Biochemist: What is the target?

Structural biologist: An ArsR family transcriptional regulator from Thermodesulfobacteriota, possibly just one domain of it. The site is mostly helical, with neighbouring strands and loops. All the structures and outcomes here are computed predictions, untested by experiment.

Biochemist: Here is the target sequence: MDNDHLQRAAFLAKSLSDGNRLRILLLISASKKSVSAIVEALDLSQPLVSHHLKELKRSLLVKVEREGPFIYYELADTRILDVLRTLGEVATDLLSTRRTF

And the starting design, a 93-residue minibinder: SDEEYESLFTPEQRRRTREAQEGLEEASRRAAAMPEEEAAELRAALDEAGDAEEALERYYDENDELSREENSELWDELFRKARRAAEVLERLQ

Folding the sequences together gives this model.
């Protein structure tokens, strides 16, 4: 793995460092969702959801499509789900070895 | 911060947003069920609501710090467009 790959990985990882952004990625994994559907499902305000969608769009993790009066978001690449699963497994394993902190 | 963004939206604005979305969904379903010529005005009203939605998303996309006043103005515009679509739908029934 060369330095360019590490920089690209760091770019992507920065967007994944927020719990609400992870919730959004999982939510839209099965199908594209309108902003209002994301707001309803996560019980967050629309400005907050839109802020996180902006960050995900800037990181190229989601793409946007308009249909009539609605704007939809979907995963740009579904392989991100495998990344999140593995990250969660590693985190779970590492935390299970803690005694006190 | 998430708290900053949460503070931009009052409980009333959340309620109005839900109502507007429900109205736009109904208008969209009805437009899809109409002959194309009969749905033209309704589709135009729905497109205007979509333009208001895009303006909101563009505002969030282009601004890291948001103004309560500008945020409220853009939402009021979306609410007006949603109301316009509902009014058009009523006339077609």
């Amino acid at each position: 793995m060369d330095n360019d790959h590490l920089q690209r990985a760091a770019f992507l990882a920065k967007s994944l460092s927020d719990g609400n952004r992870l919730r959004i990625l999982l939510l839209i994994s099965a199908s594209k969702k309108s902003v209002s559907a994301i707001v309803e499902a996560l019980d967050l305000s629309q400005p907050l959801v839109s802020h996180h969608l902006k960050e995900l769009k800037r990181s190229l993790l989601v793409k946007v499509e308009r249909e009539g009066p609605f704007i939809y978001y979907e995963l740009a690449d579904t392989r991100i789900l495998d990344v999140l699963r593995t990250l969660g497994e590693v985190a779970t394993d590492l935390l299970s070895t803690r005694r006190t902190f | 911060s998430d708290e900053e963004y949460e503070s931009l939206f009052t409980p009333e604005q959340r309620r109005r947003t839900r109502e507007a979305q429900e109205g736009l969904e109904e208008a969209s379903r009805r437009a899809a069920a109409m002959p194309e010529e009969e749905a033209a005005e309704l589709r135009a009203a729905l497109d205007e609501a979509g333009d208001a939605e895009e303006a909101l998303e563009r505002y969030y996309d282009e601004n890291d710090e948001l103004s309560r006043e500008e945020n409220s103005e853009l939402w009021d515009e979306l609410f007006r467009k949603a109301r316009r679509a509902a009014e058009v739908l009523e006339r077609l029934q």

Structural biologist: Each step mutates the binder and is compared with the reference, meaning the best design so far.

Biochemist: How does E53K compare with the starting design?

Structural biologist: It probably underperforms. Glu53, in the binder's third helix, hydrogen-bonds to target Gln46 and rests against Ile71. Lysine gives up both and only grazes target Pro69 and Phe70. A positive charge may also be unwelcome so near target Arg66.

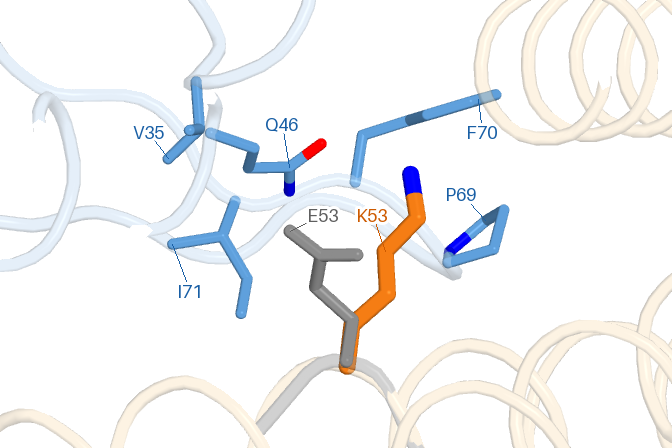
E53K near target Gln46, Pro69, Phe70 and Ile71, with the old side chain gray, the new one orange and target residues blue. Each close-up shows one of several predicted models, with close polar atoms joined by dashes; a bond that most other predictions lack is treated as absent in the text.

Biochemist: Would G50W with D61Q strengthen the grip?

Structural biologist: No, the predicted grip weakens, and the binder cannot be placed reliably. Both sit in helix 3, where Gly50 skims target Arg66, Gly68 and Pro69, and Asp61 forms a salt bridge with target Lys57. Tryptophan may not fit where glycine sat, but this step cannot separate the two mutations.

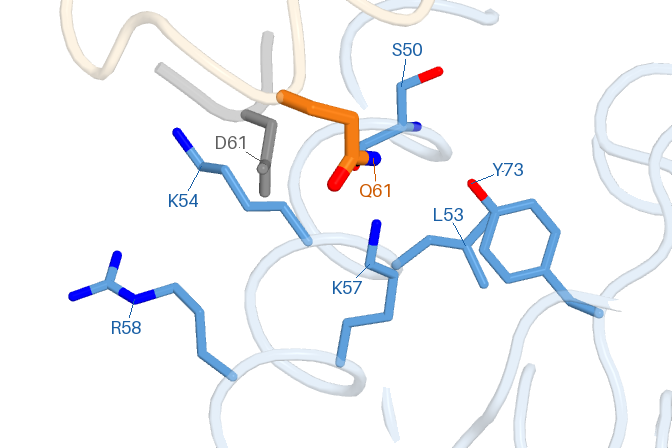
D61Q, with target Lys54, Lys57 and Arg58 among the residues shown.

Biochemist: I'm deciding whether to order E54D. Does it bind better or worse?

Structural biologist: Far worse, by prediction, with no dependable binding arrangement. Glu54, in helix 3, lies against target Arg66 and Ile71 and makes a salt bridge with the arginine. Aspartate keeps the charge but is one methylene shorter, so I infer that reach matters here.

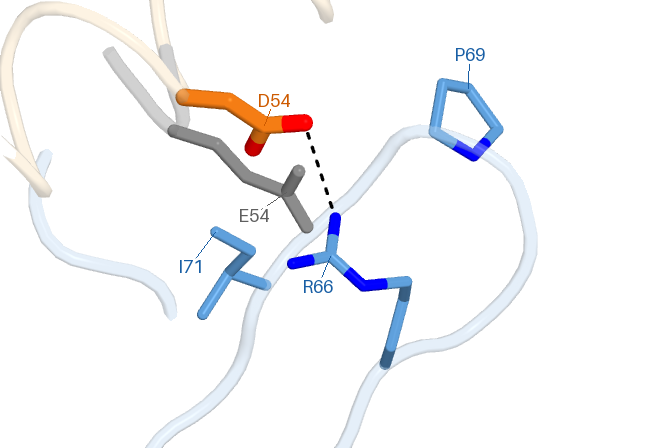
E54D beside target Arg66, Pro69 and Ile71.

Biochemist: Is the interaction likely to be reinforced by E53K together with Y60H?

Structural biologist: No, it is likely to be severely undermined, and the binder's placement becomes uncertain. Tyr60, further along helix 3, covers target Pro47 and Ser50. The pair fares worse than E53K alone, which suggests the smaller, more polar histidine is a poor substitute, at least alongside Lys53.

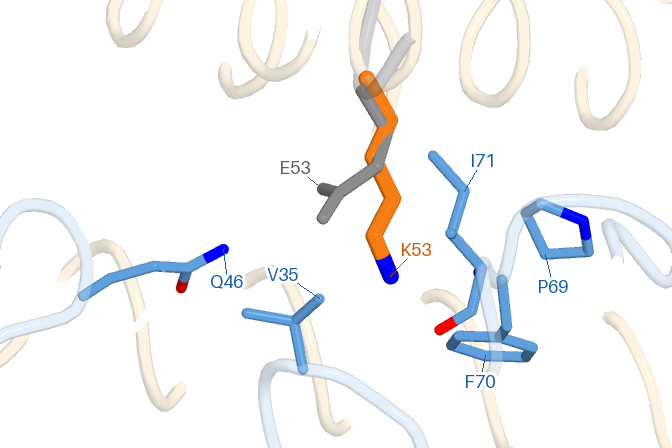
E53K, with the variant laid onto the earlier design's pose, near target Gln46, Pro69, Phe70 and Ile71.

Biochemist: Briefly: F9R and binding?

Structural biologist: It impairs predicted binding. Phe9, in the loop after helix 1, sits against target Ser45 and Pro47. Arginine keeps Ser45 and adds a salt bridge to target Asp43 and hydrogen bonds to the backbone of Asp43 and Leu44, but leaves Pro47. Those polar gains apparently cannot replace an aromatic ring against proline.

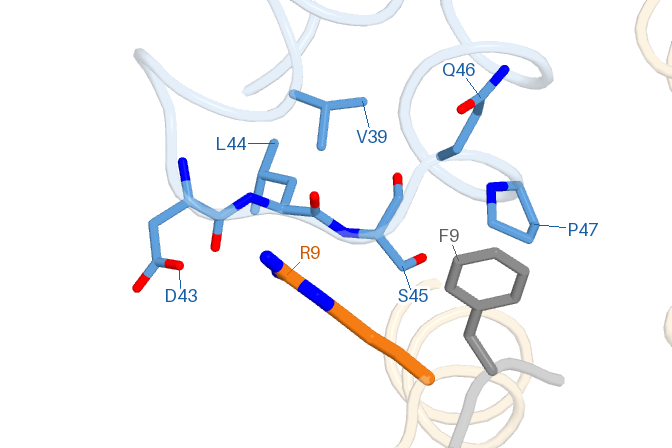
F9R with target Asp43, Leu44, Ser45 and Pro47.

Biochemist: With E57L and D61Q, would you call it a stronger or weaker binder?

Structural biologist: Neither; the prediction is comparable to before. In helix 3, Leu57 gives up glutamate's hydrogen bond to target Ser50, keeps Ile71 and adds nonpolar contact with Val35. Gln61 drops aspartate's links to target Lys57 and Arg58 and leans on Lys54. Gains and losses may cancel, and the starting design remains the reference.

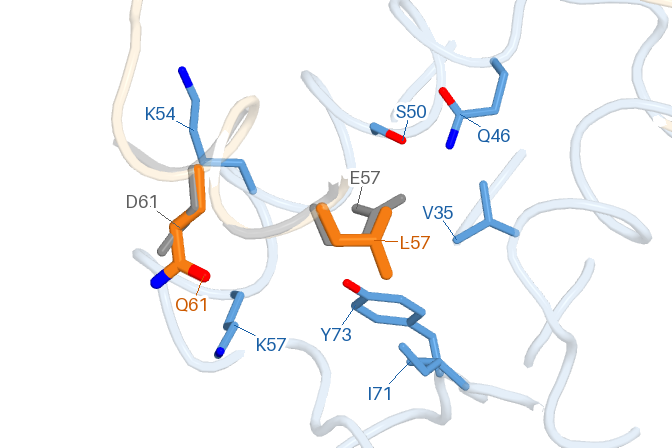
E57L and D61Q with target Val35, Ser50, Lys54, Lys57 and Ile71.

Biochemist: How do you rate D2E against the reference?

Structural biologist: It probably outperforms it, so Glu2 is carried forward. At the start of helix 1, both acids hydrogen-bond to target Asn20, touch Leu48 and sit near the like charge of Asp18. Glutamate actually loses a hydrogen bond to target His52, so the contacts don't explain the gain.

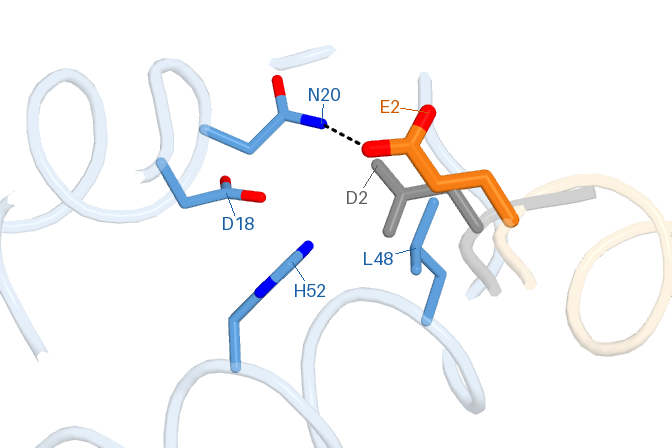
D2E among target Asp18, Asn20, Leu48 and His52.

Biochemist: Would Y5F plus E6G tighten the hold?

Structural biologist: No, the modelled hold is much weaker. In helix 1, Phe5 still lies against target Pro47, Leu48 and His51, but lacks the hydroxyl for tyrosine's hydrogen bond to His51. Gly6 forfeits glutamate's hydrogen bonds to target Ser45 and its contact with Leu48. Glycine may also loosen the helix. I can't apportion the loss between them.

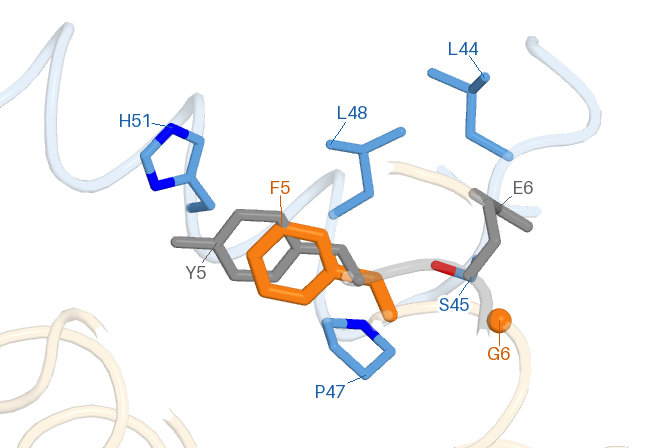
Y5F and E6G facing target Ser45, Pro47, Leu48 and His51.

Biochemist: Suppose I order F9M with D51E. Better or worse?

Structural biologist: Worse; expected binding drops. Met9 keeps target Pro47 but lets go of Ser45. In helix 3, Asp51 has a salt bridge to target Arg66, whereas the longer Glu51 finds no lasting partner. Nearby, binder Leu46 and Asp47 lose target Pro69 and Arg66, respectively. Either mutation could be responsible.

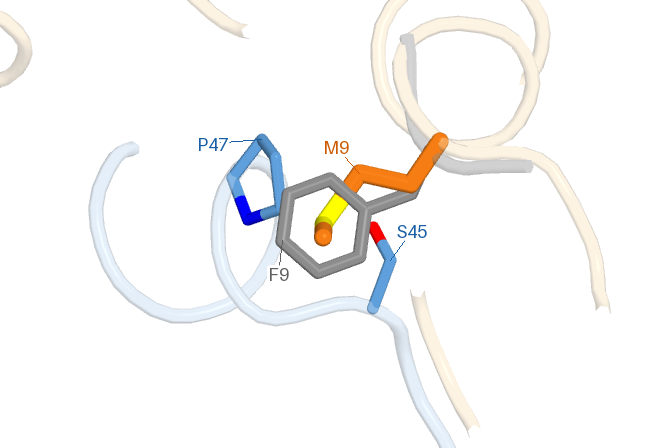
F9M beside target Ser45 and Pro47.

Biochemist: Is S28D likely to reinforce the interaction?

Structural biologist: Yes, it is likely reinforced, and Asp28 joins Glu2 in the reference. In helix 2, Ser28 only brushes target Pro69 and Phe70, while aspartate settles against both. Binder Glu57 also gains a hydrogen bond to target Gln46. No salt bridge appears, so a closer fit may be the reason.

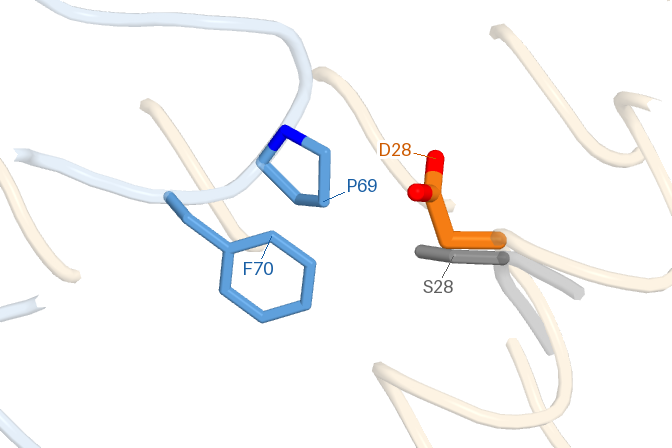
S28D next to target Pro69 and Phe70.

Biochemist: In short, D61W and binding?

Structural biologist: Impaired, according to the prediction. Tryptophan spreads over target Lys54, Lys57 and Arg58 but sacrifices the salt bridge to Lys57, and distant binder Glu6 loses some hold on target Ser45. Glutamine at 61 is tolerated alongside E57L, so bulk may matter as much as the lost charge.

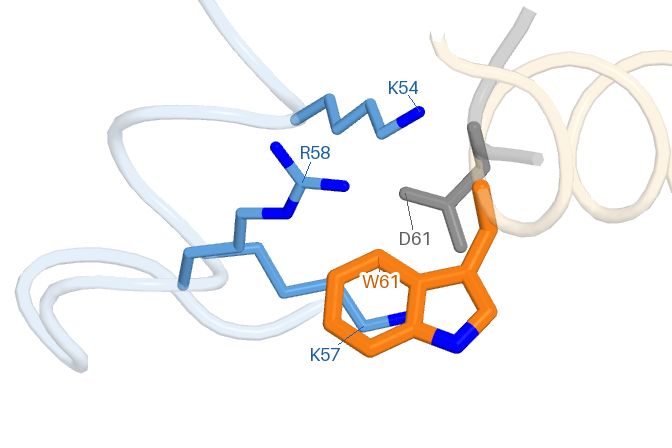
D61W with target Lys54, Lys57 and Arg58.

Biochemist: Would G50S give a stronger or weaker binder?

Structural biologist: Much weaker, as modelled, with no trustworthy placement on the target. Gly50 makes only glancing contact with target Arg66 and Pro69. Since both serine and the earlier tryptophan-containing variant fare poorly, I infer that helix 3 passes too close here to leave room for a side chain.

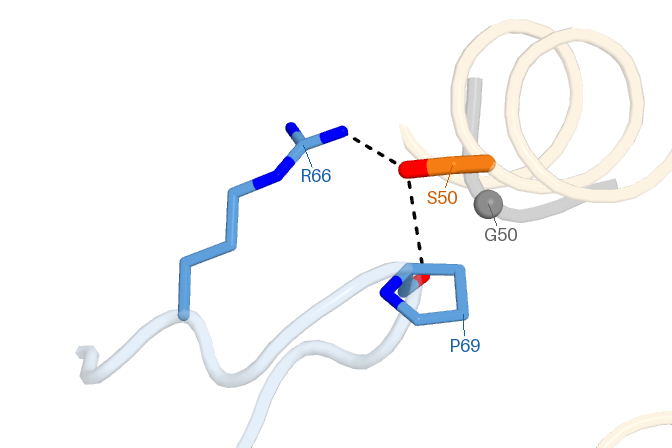
G50S near target Arg66 and Pro69.

Biochemist: How does T17W with E53Q measure up?

Structural biologist: It probably outperforms the reference, and both mutations are kept. In helix 2, Thr17 hardly reaches target Gln46, while tryptophan lies against both Gln46 and Ser36. Gln53 trades contact with target Ile71 for a hydrogen bond to the Pro69 backbone. Binder Tyr60 and Trp75 now hydrogen-bond to target Gln46, as Glu57 releases it. Enclosing that glutamine may help, but neither mutation can be credited alone.

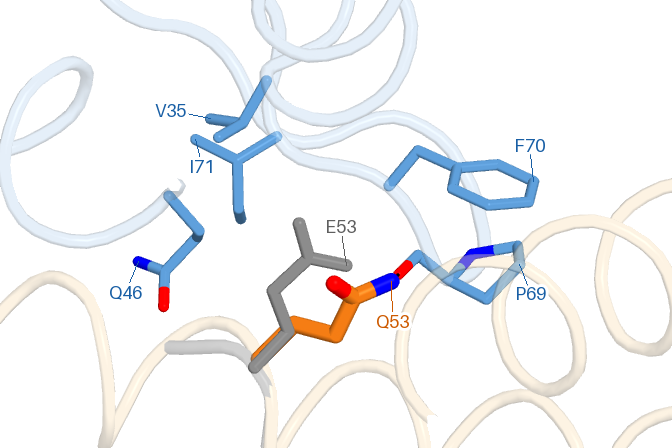
E53Q with target Gln46, Pro69, Phe70 and Ile71.

Biochemist: Would L46Q strengthen the grip?

Structural biologist: No, the computed grip weakens sharply. In helix 3, the new glutamine touches target Pro69 just as leucine does. The losses are remote: binder Tyr5, Glu6 and Arg14 lose hydrogen bonds involving target Ser45 and Leu44. Local contacts don't explain this; perhaps leucine helps hold the binder's helices in position.

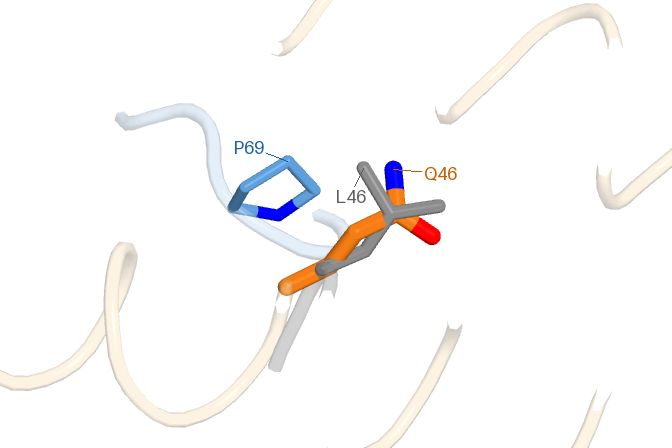
L46Q beside target Pro69.

Biochemist: I'm considering an order for R14G with D47E. Better or worse?

Structural biologist: Far worse; predicted binding drops steeply. Arg14, in helix 2, makes a salt bridge to target Asp43 and a hydrogen bond to the Leu44 backbone, and glycine makes neither. In helix 3, Glu47 keeps its backbone hydrogen bond to target Arg66 and adds a salt bridge. Binder Tyr60 also loses target Gln46. I suspect the missing arginine, though nothing isolates it.

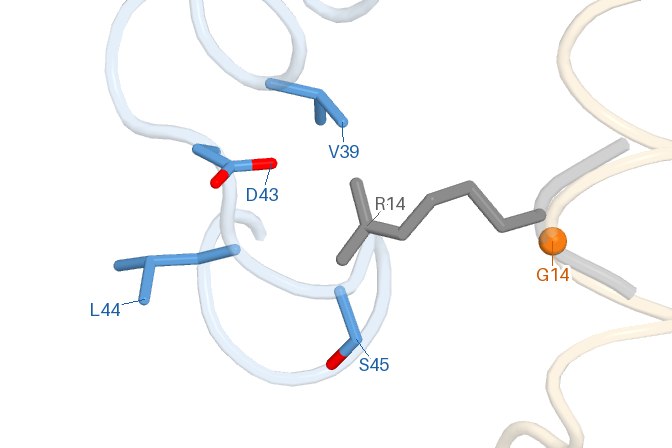
R14G with target Val39, Asp43, Leu44 and Ser45.

Biochemist: Is E6Q likely to reinforce the interaction?

Structural biologist: No, it is likely undermined. Glutamine preserves the hydrogen bonds to target Ser45 but shifts its packing toward Leu48, and binder Trp75 loses its hydrogen bond to target Gln46. The contacts offer little explanation, although a charged carboxylate may accept those Ser45 bonds more strongly than an amide.

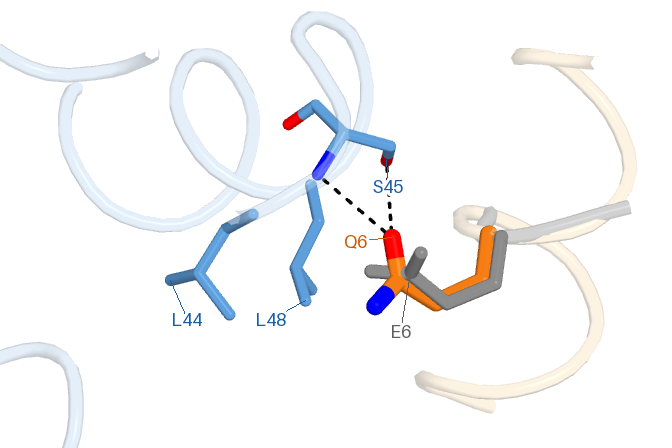
E6Q among target Leu44, Ser45 and Leu48.

Biochemist: Briefly: E54Q with N71T?

Structural biologist: No real effect on predicted binding, so the reference stands. Gln54 keeps target Ile71 and replaces the salt bridge to Arg66 with a hydrogen bond. In helix 4, Asn71 only skims target Pro47, and threonine makes no persistent contact. Set beside E54D, this suggests length matters more than charge at 54.

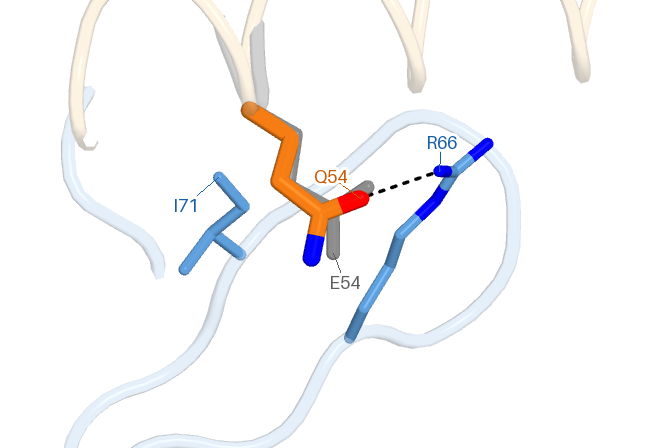
E54Q beside target Arg66 and Ile71.

Biochemist: Which design comes out best overall?

Structural biologist: The one carrying D2E, T17W, S28D and E53Q. It is predicted to bind far better than the start, with a confidently modelled interface.

Its sequence is: SEEEYESLFTPEQRRRWREAQEGLEEADRRAAAMPEEEAAELRAALDEAGDAQEALERYYDENDELSREENSELWDELFRKARRAAEVLERLQ

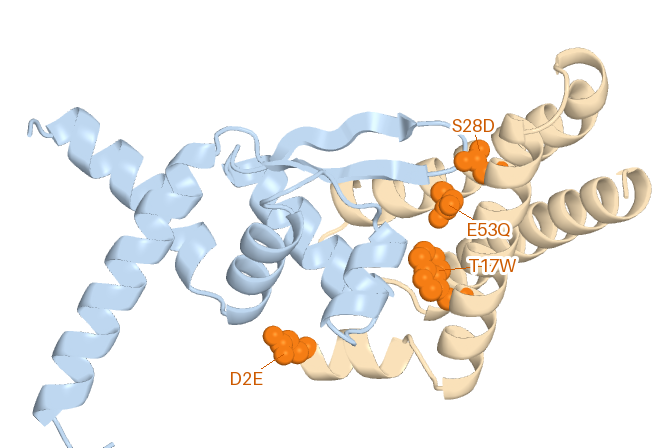
The whole final complex, with the target pale blue, the binder pale orange and side chains that differ from the start as orange spheres.

Biochemist: So what does this target want from a binder?

Structural biologist: Around target Ser45 to His51, the predictions favor aromatic side chains: binder Tyr5, Phe9, Trp17, Tyr60 and Trp75 gather around Gln46 and Pro47. Glutamate suits position 2, near target Asn20, and position 6, at Ser45. Binder Arg14 and Arg18 pair with target Asp43 and Glu40, while Asp61 and Asp64 meet the basic patch of Lys54, Lys57 and Arg58.

From target Arg66 to Ile71, they favor a close fit: binder Asp28 and Leu46 against Pro69, Gln53 at its backbone, glycine at 50, Asp51 paired with Arg66, and a polar side chain of glutamate's length at 54.

They disfavor lysine at 53, shortening 54, adding a side chain at 50, tryptophan at 61, glutamine at 6 or 46, and replacing the ring at 9. Variants with glycine at 6 or 14 also fare badly, though each carries a second mutation. Extra contacts alone are not expected to help when they displace a good fit.